Q: The target is a HalOD1 output domain-containing protein from Halorientalis.

Target sequence: MNTIKERQRPVQPTDAVVRAVASVRDVDPVDLNRPLFMAVDPDALDRLFESRADGLSVTFRYHGHDVEVRSDLTVVVDGTAVEPER

Starting antibody Fv: VH: QVQLVQSGAEVKKPGASVKVSCKASGYTFTDYMINWVRQATGQGLEWMGGMYAADGYAGYAQKFQGRVTMTTNTAISTAYMELSSLRSEDTAVYYCVRSNWRYRGYGWSGWLDPWGQGTLVTVSS VL: QSVLTQPPSASGTPGQRVTISCSGSSSKIFVFGVSWYQQLPGTAPKLLIYSNNKRPSGVPDRFSGSKSGTSASLAIGGLQSEDEADYYCAAYDGARRGRAVFGGGTRLTVL

Modelled complex:
Amino acid sequence: MNTIKERQRPVQPTDAVVRAVASVRDVDPVDLNRPLFMAVDPDALDRLFESRADGLSVTFRYHGHDVEVRSDLTVVVDGTAVEPER
Amino acid sequence: QVQLVQSGAEVKKPGASVKVSCKASGYTFTDYMINWVRQATGQGLEWMGGMYAADGYAGYAQKFQGRVTMTTNTAISTAYMELSSLRSEDTAVYYCVRSNWRYRGYGWSGWLDPWGQGTLVTVSS
Amino acid sequence: QSVLTQPPSASGTPGQRVTISCSGSSSKIFVFGVSWYQQLPGTAPKLLIYSNNKRPSGVPDRFSGSKSGTSASLAIGGLQSEDEADYYCAAYDGARRGRAVFGGGTRLTVL
């Protein structure tokens, strides 16, 4: 009997960035109104994190903020790590 | 209530420059990109470029690269488009227009609203 | 040269349904949706449809939009004389710089 592994879909770095910046701005992500692709290539960002191990960090400006994406998909906005609101 | 109000019509000679203003009201100016679109008489709409005020980002259509400069004055919520080395084929109505974007999961949707009333620029000798 | 192709003209009589097509050279041109604009003579363009098929407040429900593959369509039902205008489709192509692209426009005549 074959064991079927339930596939966990990881949060993509691009979605993590949009949600973190929306949280800092206290808006729903649907209302953020500046697309991430105007700051960084979202496909390249997602691909970069697919096969990288510890120590990867990417920084860029987005929607007036300084954004850092770390290898564990922690997003730092203006120097502060962002956690989801309740 | 969201409005874009443009400066008045201009008449210019070939070789001159023109600077058109676009004053925004009814929203947070720095949160949105302002685009410039022109329309020659009897012609279609032609995107020239756009500017995002929050970080000074500007992107220009290749056709206008080197002749157009887009700037903002955030203190008065005003965008500017300057077109240099004018020729008769630059005679057109110039519109400013705000970009709108909506995040839909992993994708984005974009459209243009509102439009300014337009500024006629006539280039003649 | 437009990367979005529209018929240069369309016509109908009052009460009819008219469709205006917008064809892209690549399906990537519609990744960020399609919007439609009405331009009455002597006026600025006005948003008619956004996100393929959404109407802003104040636009009658006889205006509708759709998208399939590399094609988009604006439909105007119950045609009225005040619908005589130029109609433009627009999209943002896949470029990082927020570049908007317009169709060549369709002149609608109400007979």

A: All the structures and outcomes here are computed predictions about the interface, not measurements.

Q: With each chain numbered sequentially, the first trial is VH Y57R. Tyr57 rests against the target's Met38. What does arginine do there?

A: It is expected to reduce affinity sharply, so the starting design remains the running best. The variant has no reliable predicted pose from which to read new contacts. A flexible, charged side chain may be a poor substitute for an aromatic ring beside methionine.

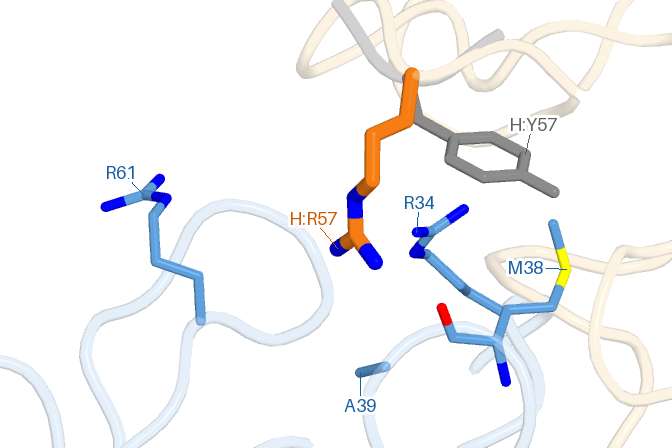
VH Y57R, overlaid on the earlier pose near target Arg34, Met38, Ala39 and Arg61, with the old side chain gray, the new one orange and target residues blue. These views use one predicted model apiece and draw its polar contacts as dashes; the text follows the consensus of the predictions, so the two can differ.

Q: What about VH G107R? This glycine in CDR-H3 has no stable contact with the target.

A: That is a predicted gain, and the edit is carried forward. The arginine makes no stable contact either, so the contacts do not explain the improvement.

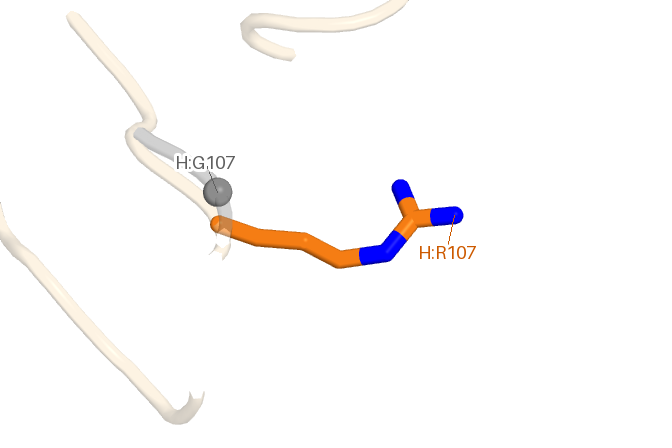
VH G107R, with no target residue near enough to draw.

Q: VH Tyr103, in the same loop, hydrogen-bonds to target Asp15 and lies against Val18 and Pro29. How does Y103F fare?

A: It brings a large predicted loss and is dropped. Phenylalanine lacks the hydroxyl for the Asp15 bond and only grazes target Pro29 and Val30. VH Arg102 also loses its contact with Val30, while VH Asp55 gains contacts with target His63 and Gly64. The hydroxyl probably helps anchor the ring on this patch.

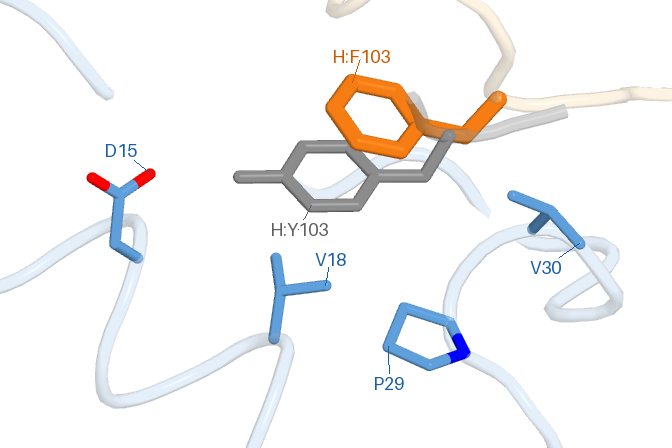
VH Y103F beside target Asp15, Val18, Pro29 and Val30.

Q: In CDR-H2, VH Tyr52 hydrogen-bonds to the backbone of target Asn33 and sits against Arg34 and Met38. What happens with Y52G?

A: Affinity is expected to fall steeply, and tyrosine stays. The prediction does not settle on a trustworthy binding arrangement. Glycine removes the entire side chain, which plausibly costs both the hydrogen bond and the packing surface.

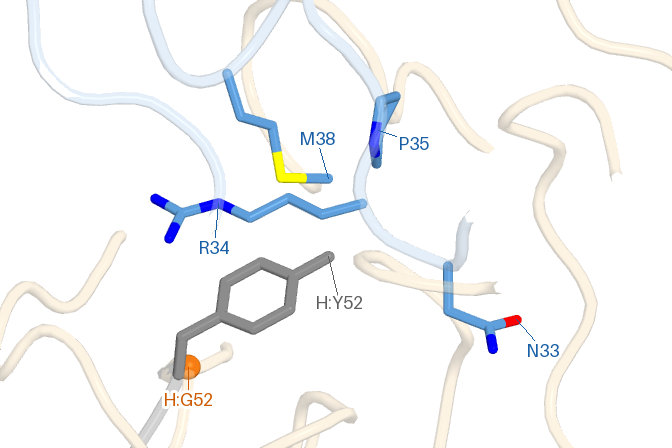
VH Y52G, overlaid on the earlier pose near target Asn33, Arg34, Pro35 and Met38.

Q: VL Ala95, in CDR-L3, just brushes target Phe37. What does A95V give?

A: A predicted loss, so the running best is unchanged. Valine makes no consistent target contact despite its extra hydrophobic surface. Its branched shape may fit this part of the loop poorly, though the contacts offer no clear reason.

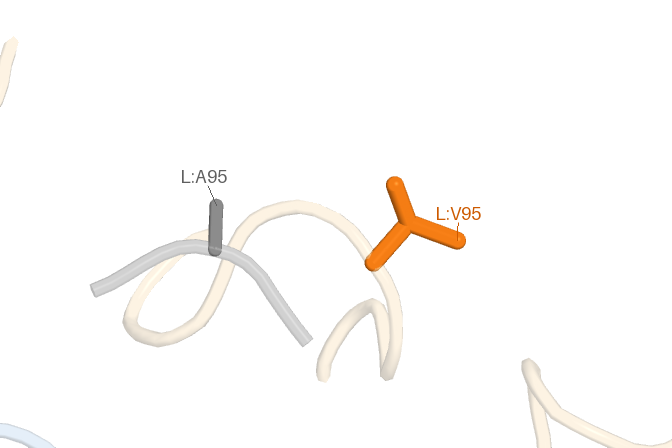
VL A95V, with the old binder overlaid on the new pose and no target residue near enough to draw.

Q: Its neighbor, VL Arg96, lightly touches the target from Phe37 through Asp41. What about R96K?

A: Predicted affinity is about the same, and arginine is retained. Lysine keeps the positive charge but has no steady partner on the target, suggesting that those glancing contacts contribute little in this design.

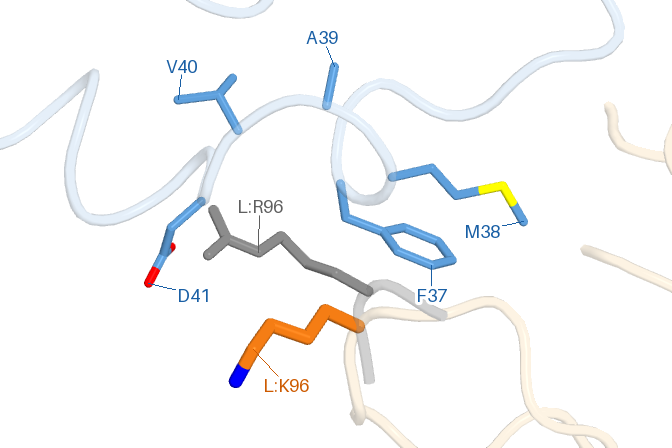
VL R96K beside target Phe37, Met38, Ala39, Val40 and Asp41.

Q: VH Y52L replaces the tyrosine that bonds to the target's Asn33 backbone and covers Arg34 and Met38. How does leucine compare?

A: It is expected to reduce affinity and is not kept. Leucine still meets Met38 but loses the other interactions. Elsewhere, the backbone of VH Thr30 gains a hydrogen bond to target Arg34, and VL Arg97 reaches target Phe37. The loss is milder than with glycine, so hydrophobic bulk seems to do part of tyrosine's job.

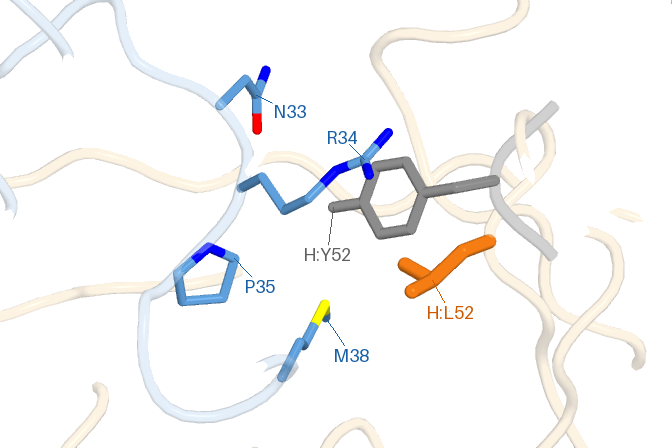
VH Y52L beside target Asn33, Arg34, Pro35 and Met38.

Q: The next trial combines VH Y103H with VL F32I. Tyr103 contacts target Asp15, Val18 and Pro29, while Phe32, in CDR-L1, leans on target Phe37. What is the result?

A: The pair gives a large predicted loss, and both edits are discarded. Histidine keeps Val18 and Pro29 but lacks the Asp15 bond. Isoleucine still touches Phe37, and VH Tyr57 gains contact with target Met38. Histidine may be too short to reach Asp15, but the trial cannot separate the two edits.

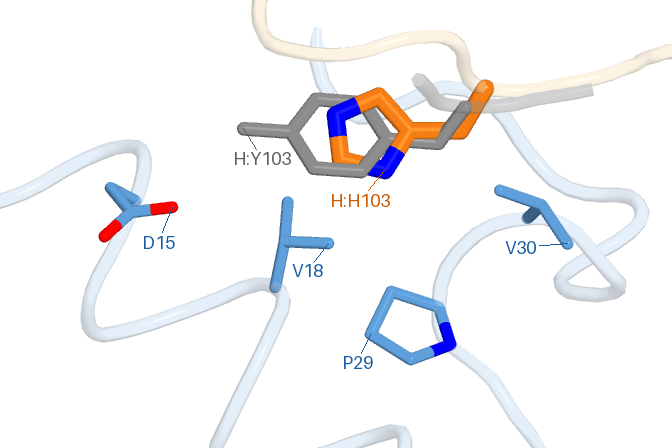
VH Y103H beside target Asp15, Val18, Pro29 and Val30.

Q: Returning to VL Ala95 and its faint contact with target Phe37, what does A95S do?

A: Serine is expected to enhance affinity and joins the running best. It only skims target Phe37 and Met38, and VH Trp101 loses its contact with Met38, so the contacts give no obvious explanation. Taken with valine, the result suggests that a small, polar side chain suits this position.

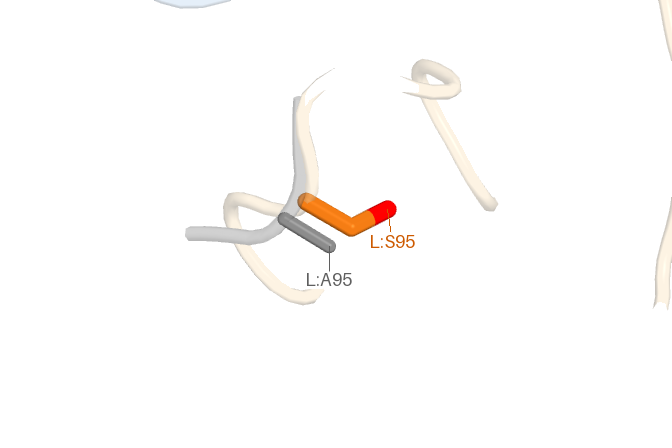
VL A95S, with no target residue close enough to show.

Q: VH Tyr32, in CDR-H1, both hydrogen-bonds to target Asn33 and rests against it. How does Y32H turn out?

A: There is essentially no predicted change, so tyrosine remains. Histidine touches Asn33 without the hydrogen bond. Meanwhile, the backbone of VH Trp101 gains a bond to Asn33, and VH Asp55 engages target His63 and the Gly64 backbone. These may compensate, or the original bond may matter little.

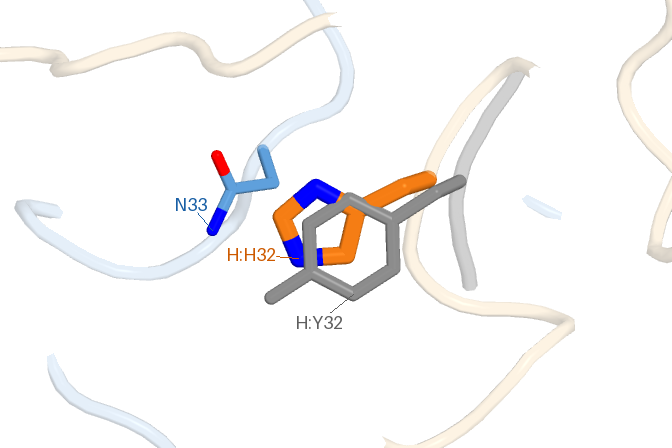
VH Y32H beside target Asn33.

Q: VH Trp101, in CDR-H3, lies across target Asn33, Pro35 and Phe37. What follows from W101V?

A: A large loss is predicted, and the edit is set aside. No dependable pose emerges for the variant. Valine is hydrophobic too, but it is probably far too small to cover the surface spanned by tryptophan's flat rings.

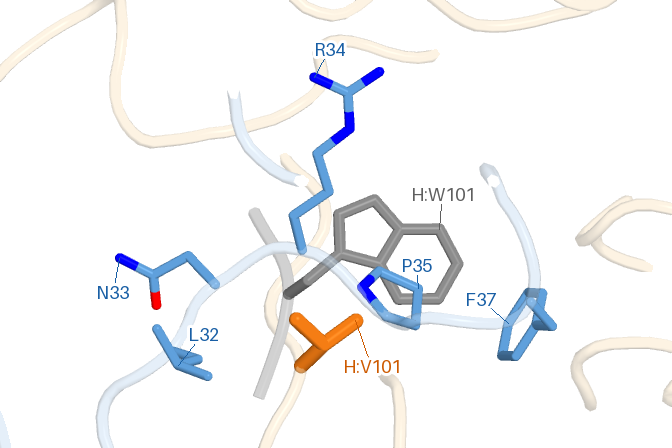
VH W101V near target Leu32, Asn33, Arg34, Pro35 and Phe37.

Q: What about VH A54E together with VL F32Y? Ala54, in CDR-H2, scarcely reaches target Gly64, and Phe32 sits against target Phe37.

A: Together they are expected to enhance affinity, and both are carried forward. Glu54 forms salt bridges with target Arg25 and Arg34, while the new VL tyrosine keeps the Phe37 contact. Target Met38 gains a backbone hydrogen bond from VH Tyr57 and packing from VH Trp101 and VL Arg96. In exchange, VH Asp31 loses its salt bridge to Arg25, and VH Tyr32 its hydrogen bond to Asn33. Pairing an acid with these arginines is a plausible benefit, but neither edit is tested alone, so the gain belongs to the pair.

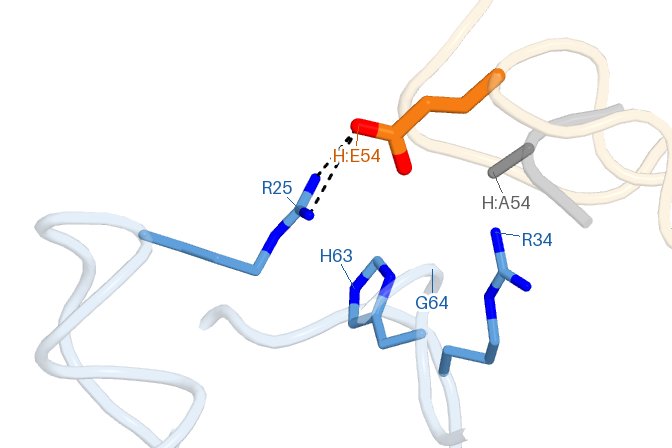
VH A54E beside target Arg25, Arg34, His63 and Gly64.

Q: Another trial pairs VH Y32L with VH W108I. Tyr32 touches target Asn33, and Trp108, in CDR-H3, nestles against target Val18, Leu32, Arg34 and Pro35. What happens?

A: The combination is expected to reduce affinity greatly, and the running best stands. Leucine keeps the Asn33 contact, but isoleucine reaches only Pro35 and Phe37. VH Tyr103 loses target Asp15 and Pro29 and picks up Val30, while VH Tyr57 replaces VH Trp101 in packing against Met38. A smaller residue at 108 may unsettle the surrounding loop, although the effect of Y32L cannot be separated out.

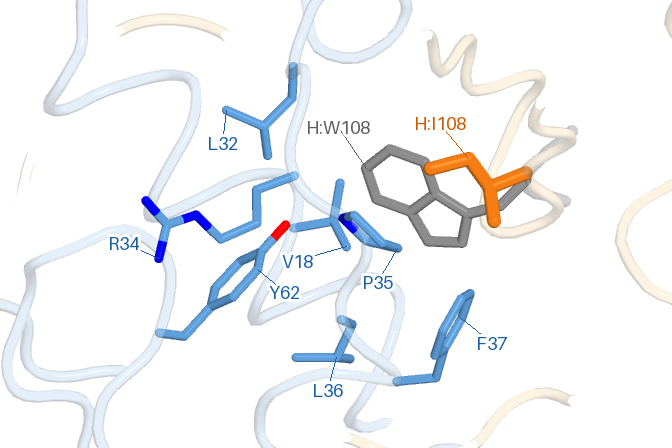
VH W108I among target Val18, Leu32, Arg34, Pro35, Leu36, Phe37 and Tyr62.

Q: And VH Y32G with VH W108R, replacing that same tyrosine beside target Asn33 and the tryptophan on the Val18 and Pro35 patch?

A: The predicted loss is large, so neither is kept. Glycine hardly touches Asn33, and arginine makes only a glancing contact with target Pro42. VH Tyr57 again takes over Met38 packing from VH Trp101, and VL Tyr92 meets target Phe37. A charge probably suits this largely hydrophobic patch poorly, especially next to target Arg34, but the glycine could also contribute.

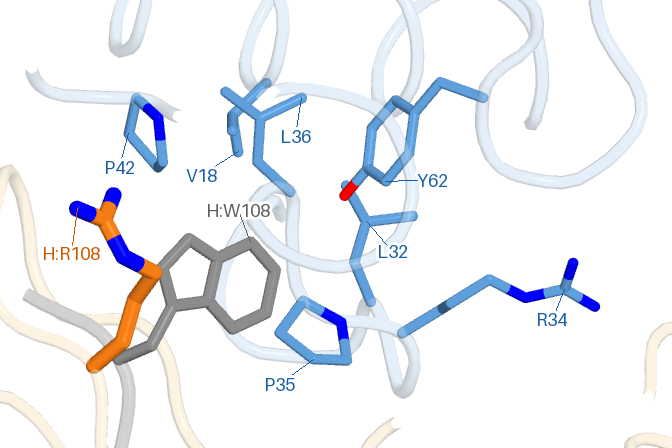
VH W108R near target Val18, Leu32, Arg34, Pro35, Leu36, Pro42 and Tyr62.

Q: What does VH Y32Q do by itself, where tyrosine lies against target Asn33?

A: It leaves predicted affinity roughly level and is not adopted. Glutamine maintains the Asn33 contact. Along with histidine, it suggests that this contact does not specifically need tyrosine, or even a ring.

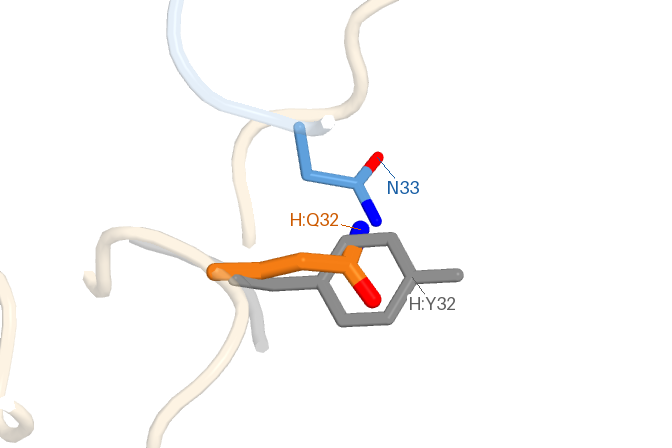
VH Y32Q beside target Asn33.

Q: How does VH Y103F behave in the present running best, where Tyr103 still bonds to target Asp15 and touches Val18 and Pro29?

A: It is a predicted loss, though less severe than before, and tyrosine is kept. This time phenylalanine holds on to Val18 and Pro29, and only the Asp15 bond disappears. That points more directly to the hydroxyl having value of its own.

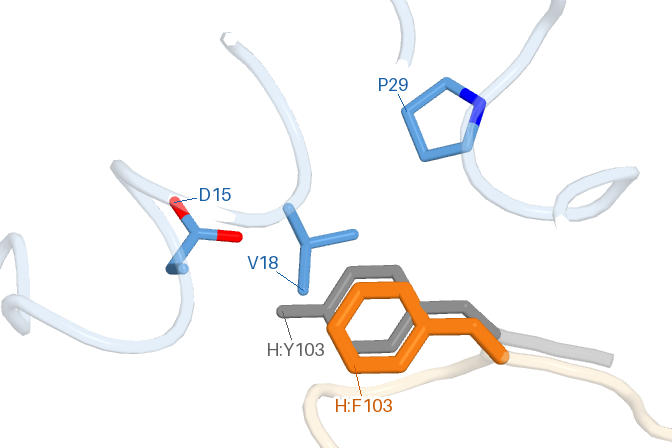
VH Y103F beside target Asp15, Val18 and Pro29.

Q: Which design is best overall?

A: The one carrying VH A54E and G107R with VL F32Y and A95S. It shows a large predicted gain over the start, and its interface is modelled with confidence.

Its sequence: VH: QVQLVQSGAEVKKPGASVKVSCKASGYTFTDYMINWVRQATGQGLEWMGGMYAEDGYAGYAQKFQGRVTMTTNTAISTAYMELSSLRSEDTAVYYCVRSNWRYRGYRWSGWLDPWGQGTLVTVSS VL: QSVLTQPPSASGTPGQRVTISCSGSSSKIFVYGVSWYQQLPGTAPKLLIYSNNKRPSGVPDRFSGSKSGTSASLAIGGLQSEDEADYYCAAYDGSRRGRAVFGGGTRLTVL

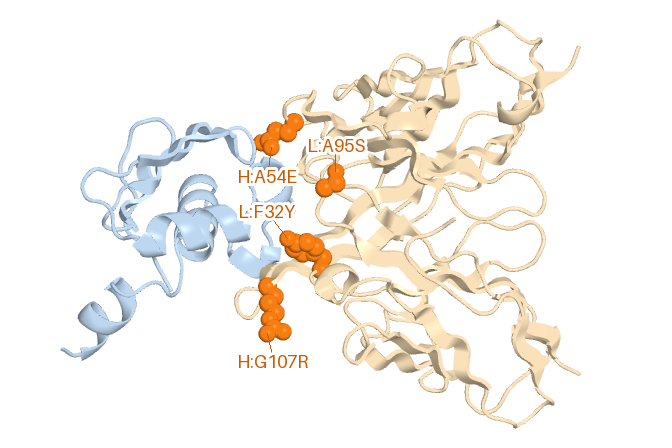
The whole final complex, with the target pale blue, the binder pale orange and side chains that differ from the start as orange spheres.

Q: What does this target want from a binder?

A: The predictions favor large aromatic side chains at the core of the interface. VH Tyr103 supplies a ring for target Val18 and Pro29 and a hydroxyl for Asp15. VH Trp101 covers target Asn33, Pro35, Phe37 and Met38, and VH Tyr52 combines packing with a bond to the Asn33 backbone. Tyrosine is also favored at VH 57, beside Met38, as is tryptophan at VH 108, although the evidence for that tryptophan comes only from paired edits.

Around the core, they favor glutamate at VH 54, facing target Arg25 and Arg34, in combination with tyrosine at VL 32 against Phe37. Serine at VL 95 and arginine at VH 107 help for reasons the contacts leave unclear. VH 32 tolerates histidine or glutamine, and VL 96 tolerates lysine. The predictions argue against shrinking the core aromatics, replacing them with arginine, removing the hydroxyl of VH Tyr103, or putting valine at VL 95.